The target is a phage-related protein from Lactobacillaceae.

Target sequence: MSNKQKMVVAYPAIFTPEENGGYLIEFPDIQGAFTGINNDDLGYGMEMASEVLGLTVADYLESGDDLSKPTAVNKVKHKEGSFVTLVSTDVSKYLDNQKLVKKTLTIPKWANQKAIKENINFSALLTKAILDYN

Starting binder sequence: MSDRYERVIGPQIEVAERKMKKLEKIENLSEEDREEFKEIKEEFDEVVEKYRSLEESGDFNDSDFRNLLRALRFLMTELLEILKKN

Nothing here is measured: all structures and outcomes are computed predictions.

## Variant 1: E81D

Binder E81, on helix 3, has no lasting contact with the target. Is E81D a better binder, a worse binder, or equivalent?

Equivalent, by prediction. D81 finds no partner either, so shortening this acid probably matters little. The starting design remains the parent, the best design so far, on which the next swap is made.

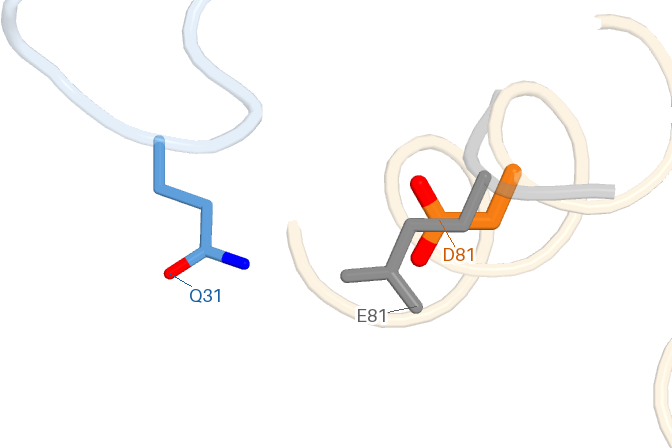
E81D near target Q31, with the old side chain gray, the new one orange and target residues blue. Each close-up shows one of several predicted models, with close polar atoms joined by dashes; the text follows the consensus of the predictions, so the two can differ.

## Variant 2: K19E

On helix 1, binder K19 forms a salt bridge with target E18 and rests against target L24. Would K19E outcompete the parent?

Yes, by a wide predicted margin. Binder E19 now sits near a like charge, target E18, but that acid gains a salt bridge from binder K22 and packing from binder R18. Binder V15 also reaches target G36. Removing a positive charge between R18 and K22 may help these neighbours engage, outweighing the repulsion. This variant becomes the parent.

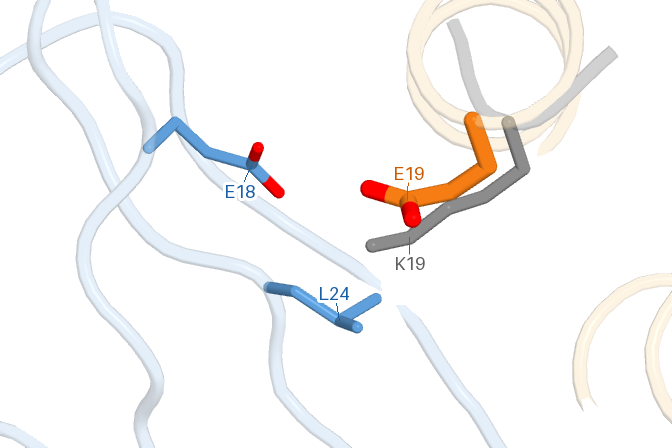
K19E beside target E18 and L24.

## Variant 3: E19D and R70K

Binder E19 lies near target E18, while binder R70, on helix 3, lies against target D59 in a salt bridge. Would E19D with R70K lose grip on the target?

Yes, the modelled grip loosens greatly. D19 keeps the like-charge neighbour, K70 only grazes target D59, S63 and D65, and binder L69 leaves target L55. Lysine may be a poor substitute for arginine's broad charged group, though either swap could be responsible.

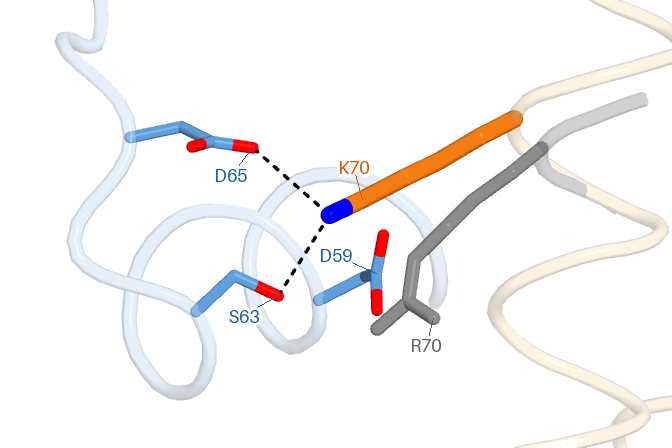
R70K with target D59, S63 and D65.

## Variant 4: L69F and K84Y

On helix 3, binder L69 touches target L55, and binder K84 hardly reaches target E26. Do L69F and K84Y disrupt association?

No, they are predicted to promote it. F69 covers target L55 and T56, while Y84 lies against target E26 and hydrogen-bonds to it. The rings plausibly fill more of the interface, though their separate shares are unknown. Both swaps pass into the parent.

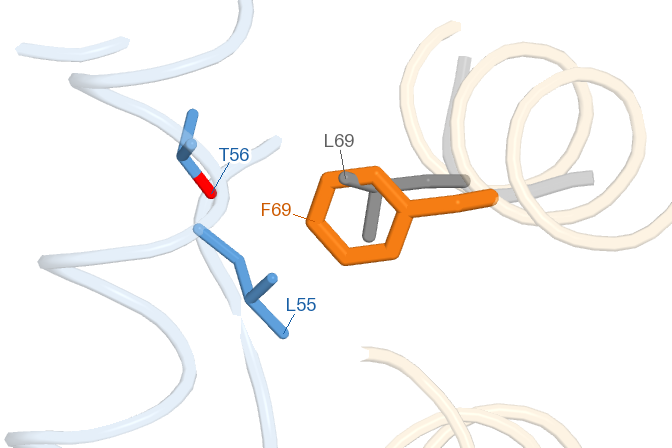
L69F with target L55 and T56.

## Variant 5: R18W and E19K

Binder R18, on helix 1, forms a salt bridge with target E18 and hydrogen bonds with target N38 and the backbone of target Y23 and I37. Binder E19 also neighbours target E18. How do R18W and E19K change binding?

They erode predicted binding. W18 hydrogen-bonds to target E18 and touches target N20, while K19 recovers its original contacts. Tryptophan probably cannot replace arginine's polar network, but restoring the previously less favorable lysine may also cost something.

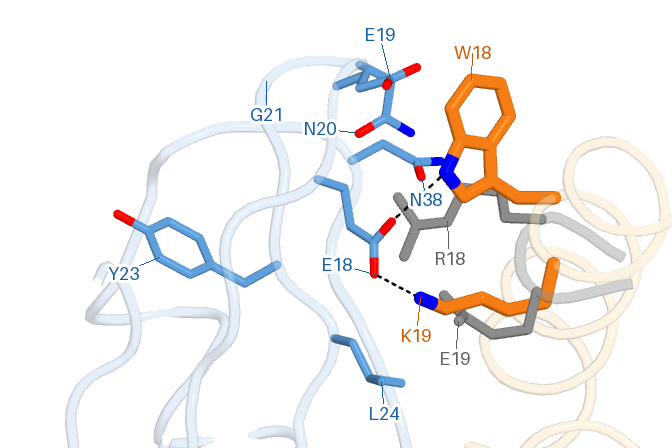
R18W and E19K amid target E18, N20, Y23, L24 and N38.

## Variant 6: E19R and Y84F

Binder E19 sits by target E18, and binder Y84 hydrogen-bonds to target E26. Is E19R with Y84F better, worse, or equivalent?

Far worse, by prediction. R19 pairs with target E18 and touches target L24, but binder K22 loses its own bridge to that acid. F84, lacking the hydroxyl, keeps no stable contact. Competition for target E18 and the missing hydrogen bond could both contribute.

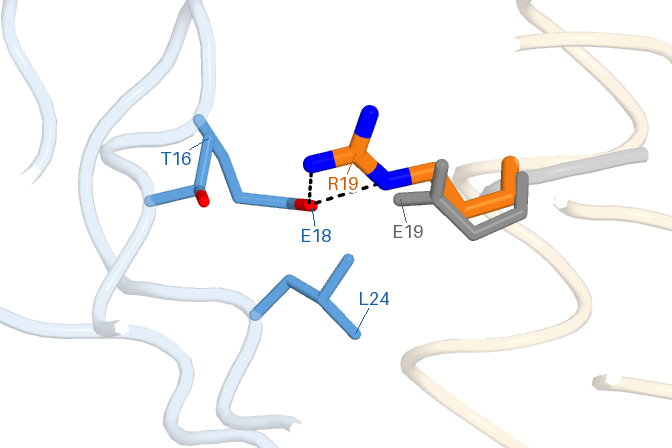
E19R near target T16, E18 and L24.

## Variant 7: R4K

Early in helix 1, binder R4 touches target L55, forms a salt bridge with target E62 and hydrogen-bonds to the backbone of target Y94. Would R4K outcompete the parent?

Plausibly not; the two look evenly matched in the prediction. K4 holds none of these contacts, but binder R66 takes up contact with target L55, which may compensate. The parent is unchanged.

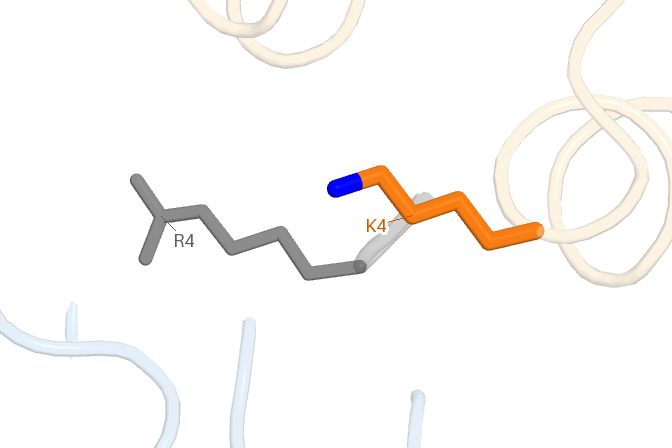
R4K, with the old binder laid onto the new pose and no target residue close enough to draw.

## Variant 8: Y5I and L72V

Binder Y5, on helix 1, rests against target L55, and binder L72, on helix 3, just brushes target F34. Would Y5I with L72V lose grip?

No, the modelled grip stays about the same. I5 has no lasting contact, while V72 settles against target F34 and binder R66 engages target L55 and D59. Gains and losses may cancel, and neither swap is kept.

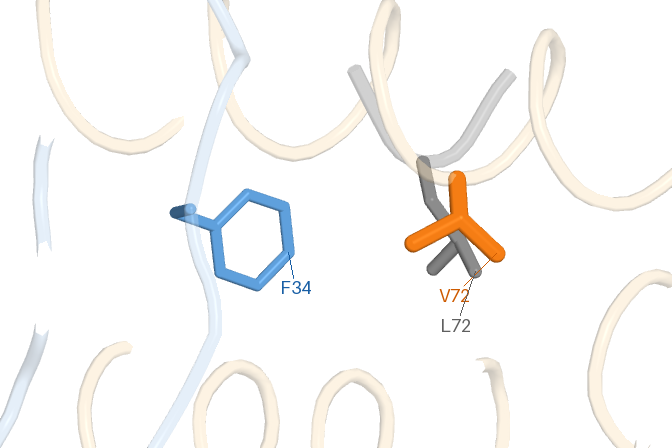
L72V beside target F34.

## Variant 9: R4K and R66K

Binder R4 contacts target L55, E62 and Y94, whereas binder R66, on helix 3, only skims target D59. Do R4K and R66K together disrupt association?

No, predicted association improves. K4 makes no stable contact and K66 scarcely reaches target E62, but binder R7, Q12 and V15 gain packing against target M48, T35 and L24, respectively. Since R4K alone is neutral, the benefit seems to require R66K, by itself or in combination, perhaps through better seating of helix 1. Both swaps join the parent.

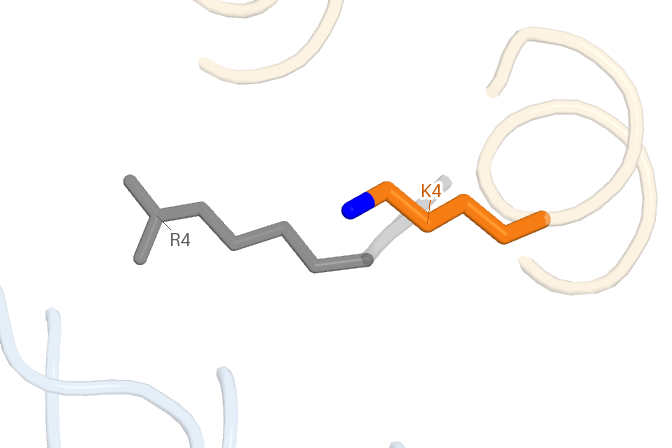
R4K, with the old binder overlaid on the new pose and no target residue within drawing range.

## Variant 10: M1L and K25R

Binder M1, in the terminal loop, has no regular partner, and binder K25, on helix 1, grazes target E19. How do M1L and K25R change binding?

They leave predicted binding as is. L1 stays free, while R25 forms a salt bridge with target E19. A bridge at the rim may earn little because water competes for both charges. Neither swap is kept.

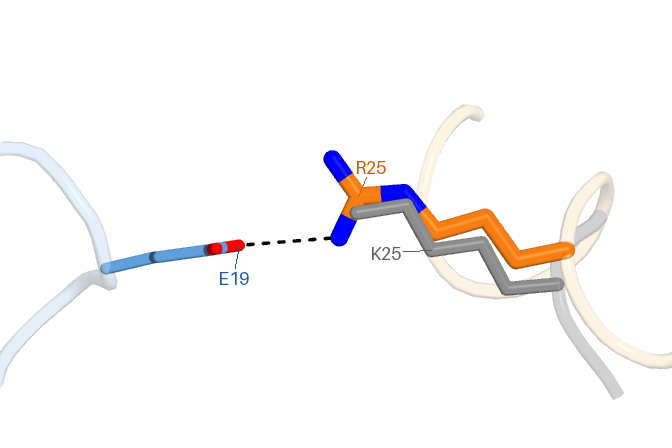
K25R beside target E19.

## Variant 11: V8T

Binder V8, on helix 1, sits against E51 and L55 of a target helix. Is V8T better, worse, or equivalent?

Equivalent, as modelled. T8 retains the contact with target L55, though not target E51. Threonine has nearly valine's branched shape, which probably suffices here. The parent keeps V8.

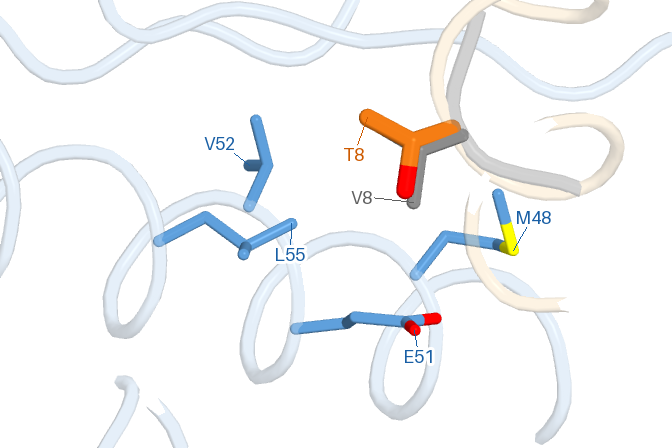
V8T among target M48, E51, V52 and L55.

## Variant 12: M1L and E32S

Neither binder M1 nor binder E32, on helix 2, consistently touches the target. Would M1L with E32S outcompete the parent?

Plausibly not; the prediction has them level. L1 and S32 also stay out of the interface, which likely explains the tie. The parent stands.

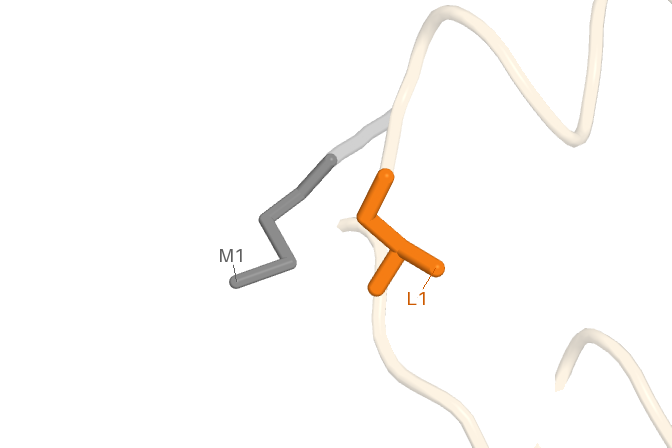
M1L, with no target residue near enough to show.

## Variant 13: Q12I

Binder Q12, on helix 1, lies against F34 and T35 of a target strand and hydrogen-bonds to the backbone of target F34. Would Q12I lose grip?

Yes, its grip is expected to loosen. I12 touches only target T35, and binder V15 loses target L24 and F34. An isoleucine side chain cannot hydrogen-bond, which suggests that glutamine's bond helps hold the helix against the strand.

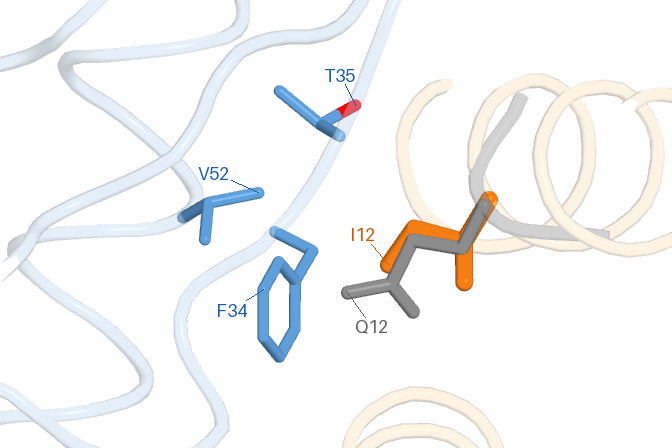
Q12I with target F34, T35 and V52.

## Variant 14: E14D and E19M

On helix 1, binder E14 hydrogen-bonds to target N38, and binder E19 now touches target L24 while remaining near target E18. Do E14D and E19M disrupt association?

Yes, predicted association weakens. The shorter D14 hardly reaches target N38, and M19 rests against target E18 instead of L24. Either loss could matter, and removing the like charge does not offset the cost.

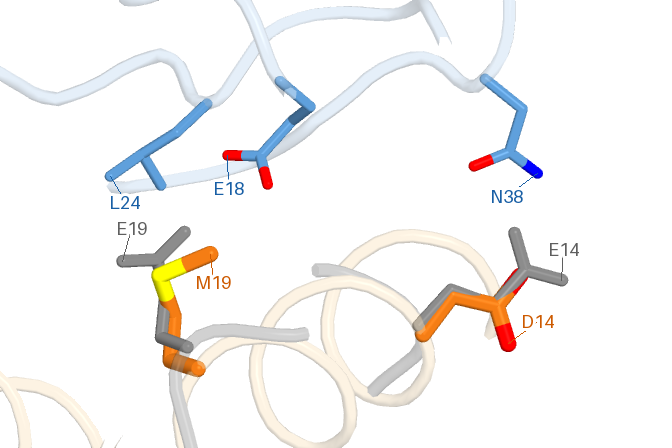
E19M and E14D with target E18, L24 and N38.

## Variant 15: K66I and L72G

Binder K66 only brushes target E62, while binder L72 now rests against target F34. How do K66I and L72G change binding?

They erode it in the prediction. I66 meets target D59, but G72 has almost no contact with target F34. Glycine removes hydrophobic bulk and tends to destabilize helices, making it a likely cause, though its effect is not isolated.

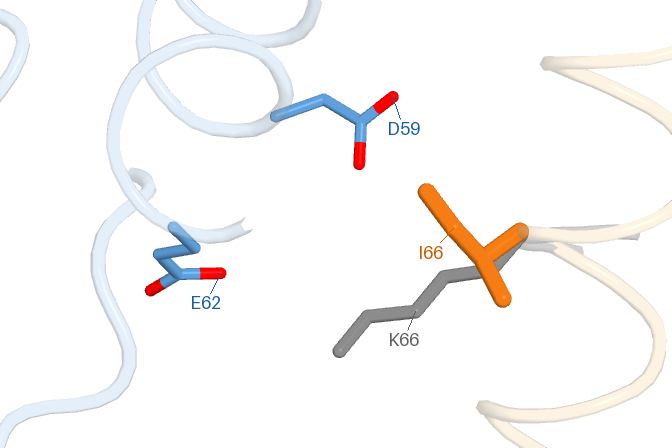
K66I near target D59 and E62.

## Variant 16: V8E and K66R

Binder V8 lies against target E51 and L55, and binder K66 skims target E62. Is V8E with K66R better, worse, or equivalent?

Worse, as computed. E8 hydrogen-bonds to target T35 and touches target V52, but leaves target L55 and presses against the like-charged target E51. R66 approaches another like charge, target K99. Either repulsion could contribute, and K66R also undoes part of an earlier favorable pair.

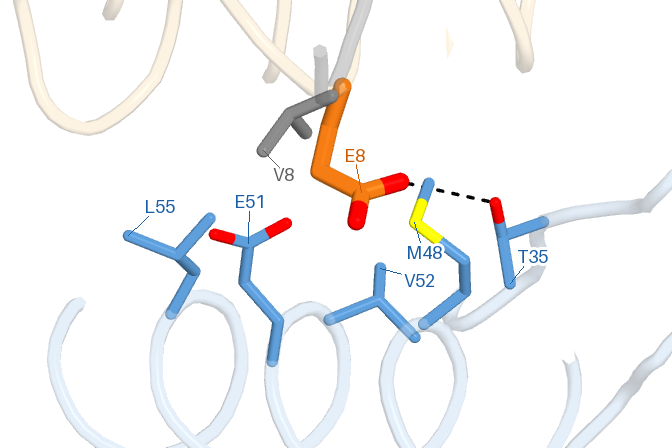
V8E among target T35, M48, E51, V52 and L55.

## Variant 17: E14N

Binder E14 makes a hydrogen bond to N38 in a target loop. Would E14N outcompete the parent?

Plausibly not; they are predicted to be evenly matched. N14 only grazes target N38, and the other contacts persist. That bond therefore seems dispensable, which casts suspicion on E19M in variant 14 without clearing E14D. The parent keeps E14.

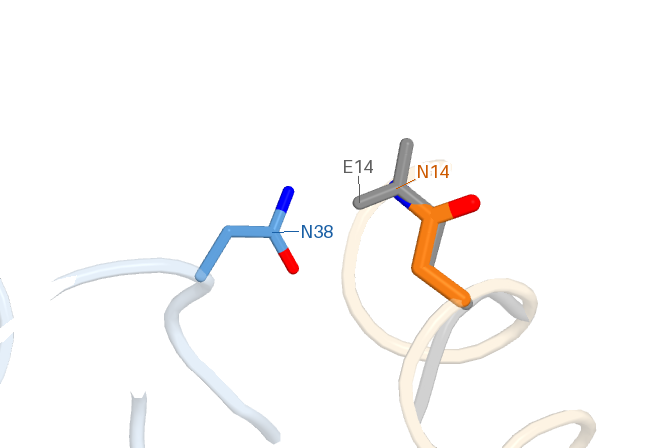
E14N beside target N38.

## Variant 18: F69I and R73K

On helix 3, binder F69 covers target L55 and T56. Binder R73 lies along target Q31, G32 and Y60 and forms a salt bridge with target D59. Would F69I with R73K lose grip?

Yes, the modelled grip loosens sharply. I69 reaches only target L55. K73 touches target G32 and hydrogen-bonds to target Y60, but gives up target Q31 and D59. Both smaller side chains probably fit this surface less well, though the cost cannot be divided between them.

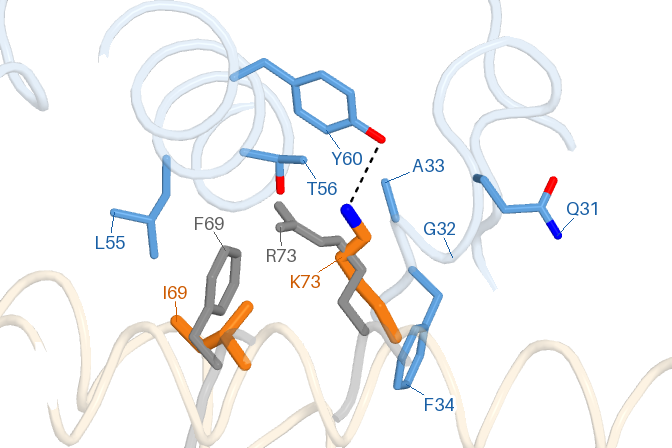
R73K and F69I with target Q31, G32, L55, T56 and Y60.

## The resulting design

The best design overall is variant 9, which carries R4K, K19E, R66K, L69F and K84Y. It is predicted to bind far better than the start, and its interface is modelled with confidence.

Final binder sequence: MSDKYERVIGPQIEVAEREMKKLEKIENLSEEDREEFKEIKEEFDEVVEKYRSLEESGDFNDSDFKNLFRALRFLMTELLEILYKN

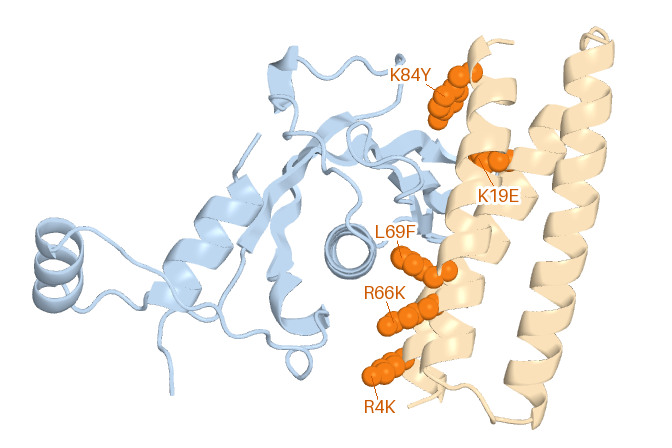
The final complex, with the target pale blue, the binder pale orange and side chains that differ from the start as orange spheres.

## What this target wants

The predictions favor a hydrophobic face across binder helices 1 and 3. Binder V8, F65 and an aromatic F69 meet target L55, binder P11 meets target M48, and binder V15, L72 and M76 surround target F34.

Around that face, they favor long polar side chains: binder Q12 for the backbone of target F34, binder R18 and K22 for target E18, binder R70 and R73 for target D59, and binder Y84 for target E26. Glutamate fares best at binder position 19 despite the nearby acid, and lysines at binder positions 4 and 66 together do better than arginines.

The clearest things to avoid in the binder are isoleucine at 12 and lysine at 19. Paired swaps also argue, less certainly, against an acid at 8, glycine at 72, a smaller side chain at 69, losing the hydroxyl at 84, or replacing the arginines at 18, 70 and 73. Swaps away from the interface, or an extra salt bridge from position 25, bring no predicted gain.